The target is a type II toxin-antitoxin system PemK/MazF family toxin from Eubacteriales.

Target sequence: MQNELKVNQIKRGQIINVNFGECKGSVQSGVRPAVIIQNNTGNKFSPTTIVVPLTTKTKKKMPTHYKLQMDKYGFLLKDSVVLGEQIITISKNQIIDIVGEVDVIDEREIFRKVAKSIGITLPAV

Starting nanobody, numbered sequentially along the chain: QLQLVESGGGLVQAGGSMRLSCAASRNIIDDAMGWHRQAPGKQRELVAKILGGETAYADSVKGRFTISRDNTKNTVYLQMNSLKVEDTAVYYCAAWPRGKPTTYWGQGTQVTVSS

A model of the two together, with the target as the first chain:
Amino acid sequence: MQNELKVNQIKRGQIINVNFGECKGSVQSGVRPAVIIQNNTGNKFSPTTIVVPLTTKTKKKMPTHYKLQMDKYGFLLKDSVVLGEQIITISKNQIIDIVGEVDVIDEREIFRKVAKSIGITLPAV
Amino acid sequence: QLQLVESGGGLVQAGGSMRLSCAASRNIIDDAMGWHRQAPGKQRELVAKILGGETAYADSVKGRFTISRDNTKNTVYLQMNSLKVEDTAVYYCAAWPRGKPTTYWGQGTQVTVSS
């Protein structure tokens, strides 16, 4: 119980390091950074949360990707891409630590990419 | 509140070396730390960053500059070797406290490389 106190205070928009497992064949494996996208009621009361991972690997550009720049965020050692199509439910027990938080503009754009990946086109504001 | 004070800048001949220091007003072991520089008429640019035991460098300084830290002294260093006239700039220490969106900046130290 005491070992879970900091992960019980997670919030949407935070960047966490996640242990995606020791299991073989995962698209995301090992310890990887991810953005929390679950609403904060769920983050408070559920044993699970919902994330999208970050990668530094060069990938074919997709409309569901969103770039985060290294010089904006201290938790980044390289420019990174949020993979908005890789929506993953994780147990809070997989959270290693909380390493940062995106600002409100980047959070909103990440949500737009996530919505696009599930077939919802949000109006431009 | 975090205060950063740079030192070690000055005049140096091209090909020479210089070490910059950045003293922090508190423990920095959990923070990302870095150096930026701003040449006259140019935008401020990232030079080097250190987070835990990992480092990152701008392409223009790779192999010549080394960032390091001494957590017992709350101090970050930038060792600059093989200096070029193009390295002339005001160098700023930066801190990104863990889990916070705020960046803290020092006041800067001038580095001038003469040919």

All structures and binding effects described here are computed, and none has been tested by experiment.

The first candidate carries G99L in CDR3, and its predicted affinity is higher than that of the starting design. Glycine only grazes the target's Val99 and Gly100, whereas leucine rests against Ile98 on the same strand, a plausible hydrophobic match. The binder's Pro101 also settles against target Glu101 and Asp103, while its Arg98 loses a salt bridge to target Asp97. This candidate becomes the template for further substitutions.

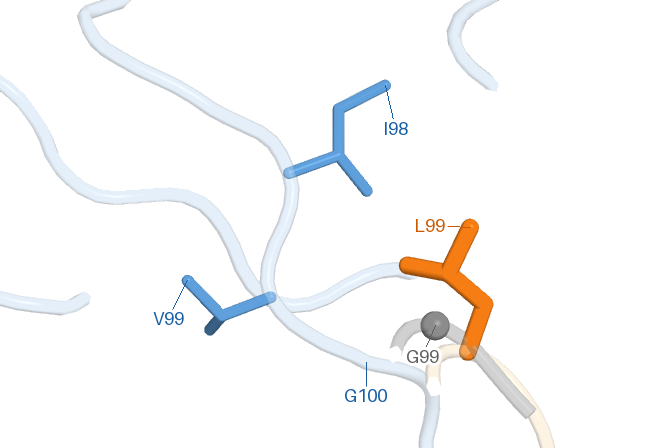
G99L beside target Ile98, Val99 and Gly100, with the old side chain in gray, the new one in orange and target residues in blue. In every panel, a dashed line is a polar contact in that particular model; the text counts only contacts that most of the models share.

T103K, also in CDR3, is predicted to improve binding. Threonine hardly reaches target Lys72, but the longer lysine forms a salt bridge with target Asp71 and a hydrogen bond to its backbone. The binder's framework His36 gains a hydrogen bond to Asp71 too, and its Lys49 now meets target Gly74. Closer engagement of this target loop probably explains the gain, and Lys103 joins the template.

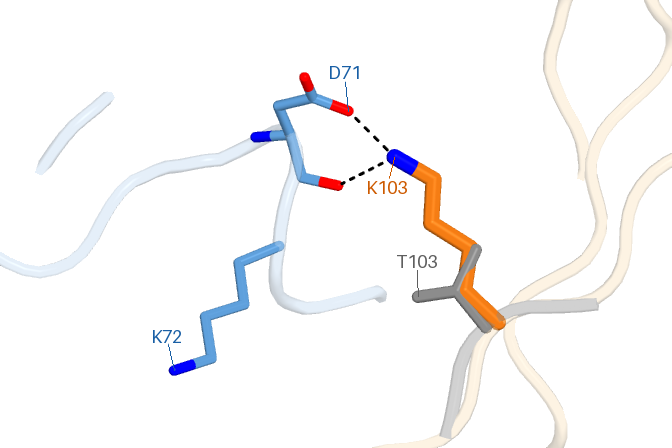
T103K with target Asp71 and Lys72.

With D30R in CDR1, predicted affinity is essentially unchanged. Neither side chain holds a steady contact with the target, so the charge reversal seems to have little to act on. The template keeps Asp30.

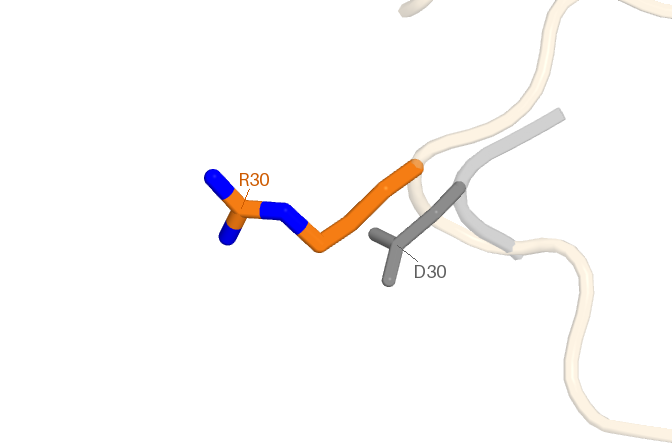
D30R, with no target residue near enough to draw.

A32D+L51G+L99R+P101G is predicted to destabilize the complex severely and is dropped. In the template, Ala32 lies against target Gly74, Leu51 against Phe75, Leu99 against Ile98 and Val99, and Pro101 against Tyr73 and Glu101 through Asp103. The candidate has no reliable modeled placement. Exchanging these nonpolar residues for charges or glycine probably undoes their packing, though no single substitution can be blamed.

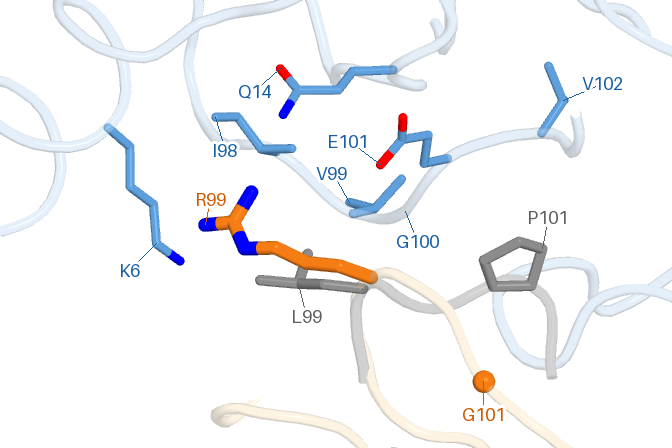
L99R and P101G, with target residues including Ile98 through Val102.

Predicted affinity decreases with W96Y in CDR3. The tryptophan hydrogen-bonds to the backbone of target Asp71 and Lys72 and lies against Asp71, Tyr73 and Gly74. Tyrosine stays on this loop but loses the Lys72 hydrogen bond. The binder's His36 also lets go of Asp71, and its Lys49 stops packing against target Met70 and Gly74. The broader indole seems to seat the loop better, and it stays in the template.

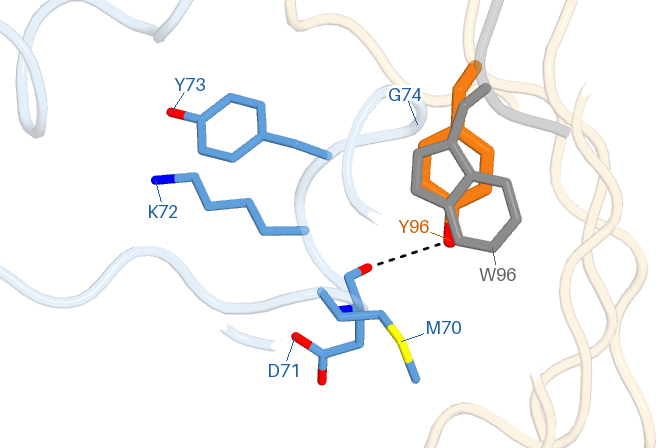
W96Y with target Met70 through Gly74.

For G53S+W96Y+P101I+K103S, predicted affinity is far lower, and the template stands. Binder Gly53 has no steady contact to lose, but Trp96 and Lys103 hold the target loop around Asp71, and Pro101 rests on target Tyr73 and Glu101 through Asp103. The new complex is too uncertain for its contacts to be read. W96Y is unfavorable alone and may contribute, but the loss cannot be apportioned.

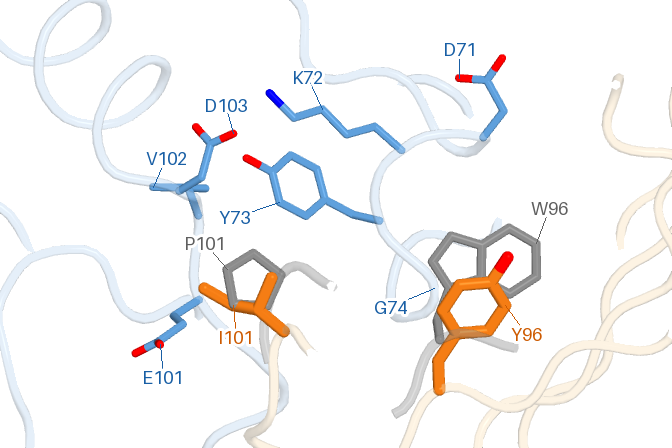
P101I and W96Y with target Asp71 through Gly74 and Glu101 through Asp103.

K49F+E54T+A56D+W96L is predicted to impair binding greatly, again without a dependable model of the complex. In the template's CDR2, Lys49 hydrogen-bonds to the backbone of target Met70, Tyr73 and Leu76, while Glu54 and Ala56 lean on target Leu77. An ammonium group suits backbone carbonyls, and a phenyl ring cannot donate such bonds. That loss and the shrinking of binder Trp96 are plausible causes, although neither is isolated. The candidate is set aside.

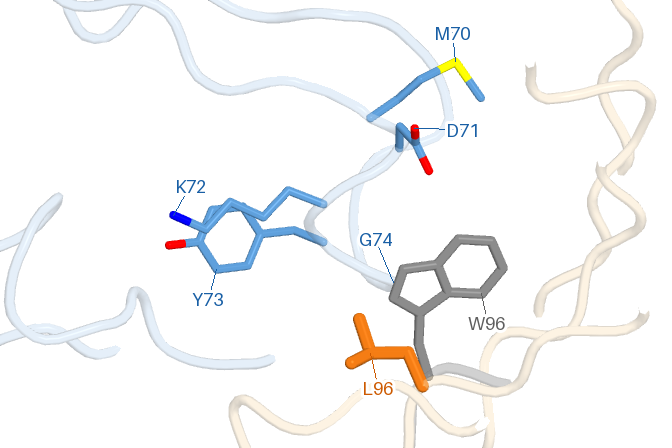
W96L laid onto the template's pose, with target Met70 through Gly74.

T102I leaves predicted affinity about where it was. Although its CDR3 neighbors both engage the target, neither threonine nor isoleucine does so steadily, and the template retains Thr102.

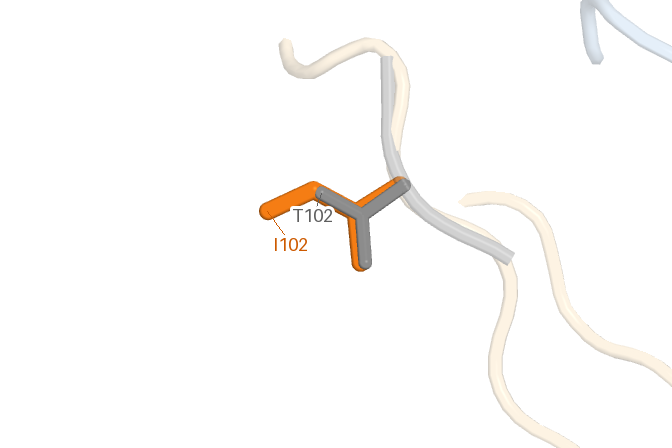
T102I, with no target residue within drawing distance.

L99Y makes no appreciable difference to predicted binding. Tyrosine gives up leucine's packing against target Ile98 and Val99 and merely brushes Leu5 and Glu101. Meanwhile, the salt bridge between binder Arg98 and target Asp97 returns, which may compensate. Leucine remains in the template.

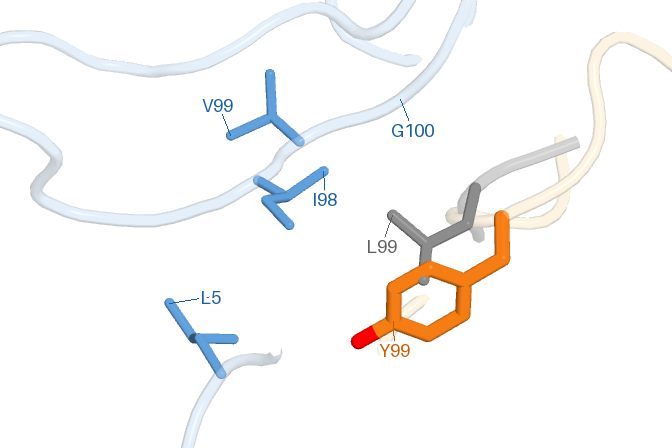
L99Y with target Leu5, Ile98, Val99 and Gly100.

Predicted affinity holds steady with G53S in CDR2. Glycine makes no lasting target contact and the added hydroxyl finds none, so the substitution is not adopted.

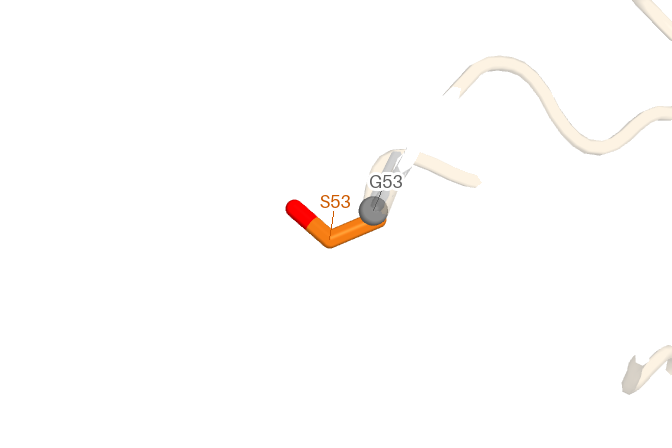
G53S, with no target residue close enough to show.

K103I has about the same predicted affinity as the template. The salt bridge and backbone hydrogen bond to target Asp71 disappear, along with the bond from binder His36, but isoleucine nestles against target Lys72. A positive charge therefore appears dispensable here, perhaps because nonpolar packing offers another way to hold the same loop. The template keeps Lys103.

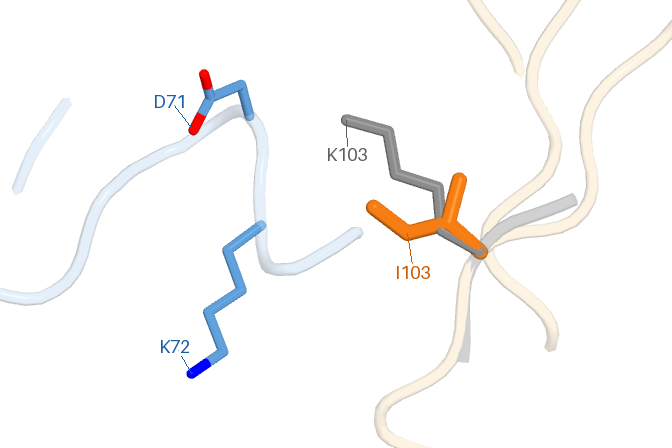
K103I with target Asp71 and Lys72.

D30R+G53S+P97I+R98Y is predicted to boost binding. Binder Arg30 now rests against target Met1, where aspartate had no steady partner. In CDR3, Tyr98 hydrogen-bonds to the target's helical Asn3, whereas arginine only skimmed target Ile98. Binder positions 53 and 97 make no steady contact before or after. The new reach toward the target's N-terminus is a likely explanation, but D30R and G53S were each neutral alone, and this candidate cannot separate the contributions. All four substitutions enter the template.

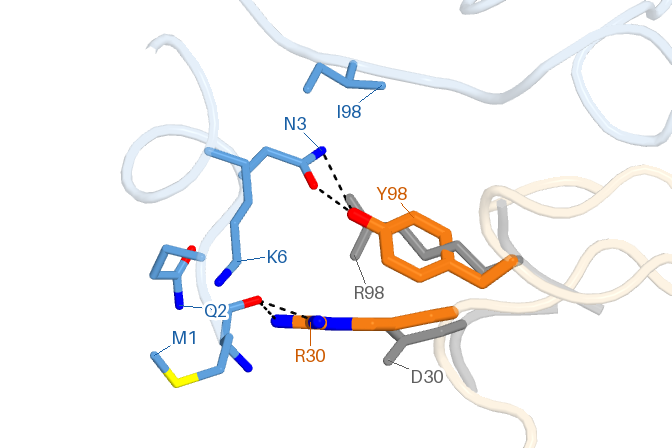
R98Y and D30R with target Met1, Gln2, Asn3, Lys6 and Ile98.

On this template, R30K has little effect on predicted affinity. Lysine keeps the charge but loses arginine's contact with target Met1, suggesting that this contact is worth little. Arg30 is retained.

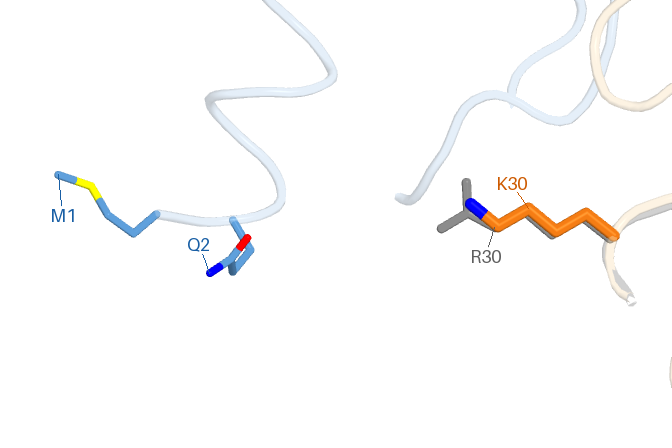
R30K with target Met1 and Gln2.

A32P+L51H+L99F+K100R is predicted to diminish binding sharply and is not carried forward. Binder Pro32 still touches target Gly74, Phe99 extends leucine's packing to target Gly100, and Arg100 forms a salt bridge with target Glu101, which lysine scarcely reached. However, His51 surrenders leucine's packing against target Phe75 and Leu77, leaving only glancing contacts. The binder's Trp96 also loses its hydrogen bond to target Lys72, and its Pro101 trades target Val102 for Tyr73. Placing a polar histidine on a hydrophobic patch may be costly, as may constraining CDR1 with proline, but neither is tested alone.

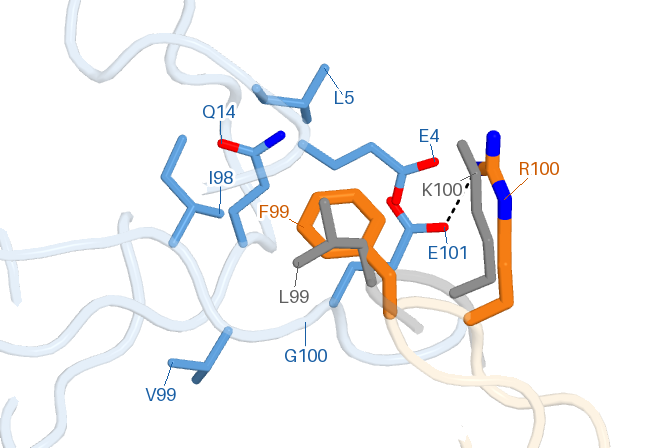
L99F and K100R, with target residues including Ile98 through Glu101.

With L99H, predicted affinity is lower. Histidine preserves the packing against target Ile98 and Val99 and even adds a hydrogen bond to the Ile98 backbone, so its own contacts do not explain the result. The cost may lie elsewhere, since binder Leu51 loses contact with target Leu77, and binder Pro101 with target Val102. The template keeps Leu99.

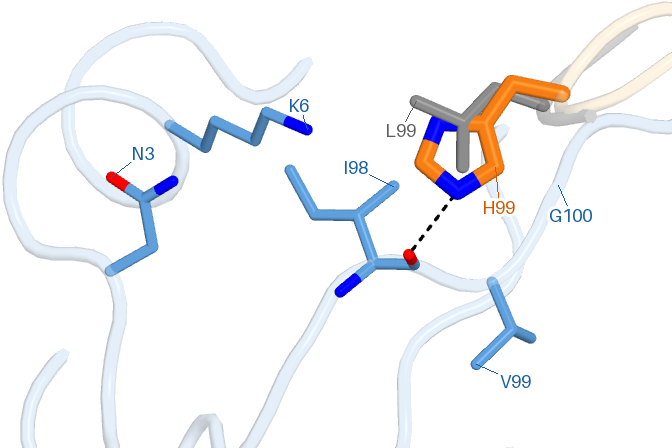
L99H with target Asn3, Lys6 and Ile98 through Gly100.

Y98L is predicted to impair binding. Leucine's side chain cannot make tyrosine's hydrogen bond to target Asn3 and only grazes target Val99, while binder Leu51 again slips off target Leu77. This suggests that Tyr98 contributes in its own right, and it stays.

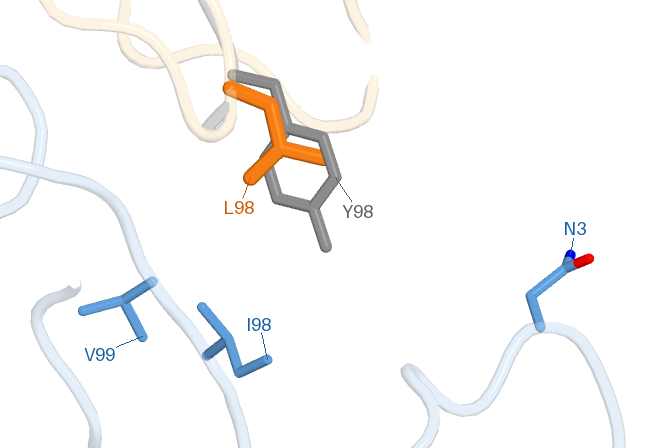
Y98L with target Asn3, Ile98 and Val99.

The best design overall is D30R+G53S+P97I+R98Y+G99L+T103K, with a confidently modeled interface and a predicted affinity far higher than that of the starting nanobody.

Its sequence: QLQLVESGGGLVQAGGSMRLSCAASRNIIRDAMGWHRQAPGKQRELVAKILGSETAYADSVKGRFTISRDNTKNTVYLQMNSLKVEDTAVYYCAAWIYLKPTKYWGQGTQVTVSS

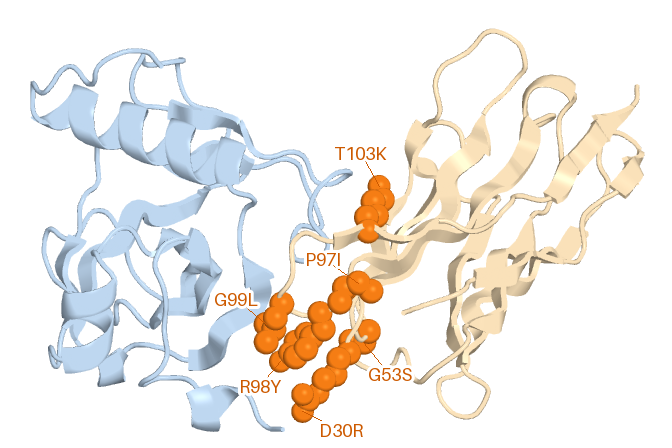
The whole final complex, with the target in pale blue, the binder in pale orange and side chains that differ from the start as orange spheres.

The predictions favor a binder that holds the target's Met70 to Leu77 loop through both backbone hydrogen bonds and packing. On the binder, that means a donor such as Lys49, tryptophan in preference to tyrosine at 96, and a residue at 103 that reaches the loop, whether lysine pairing with target Asp71 or isoleucine lying against Lys72. The binder's small Ala32 sits against target Gly74 and its hydrophobic Leu51 covers Phe75 and Leu77, although positions 32, 49 and 51 were changed only in combinations.

Along the target's Ile98 to Asp103 stretch, the models favor binder Leu99 and Pro101, the latter also changed only in combinations. Tyrosine is tolerated at 99, while glycine and histidine fare worse. At binder position 98, tyrosine reaching target Asn3 is preferred to leucine, whereas the single substitutions at 30, 53 and 102 matter little. Above all, the predictions discourage replacing several established contact residues at once, even when the exchange brings a new salt bridge.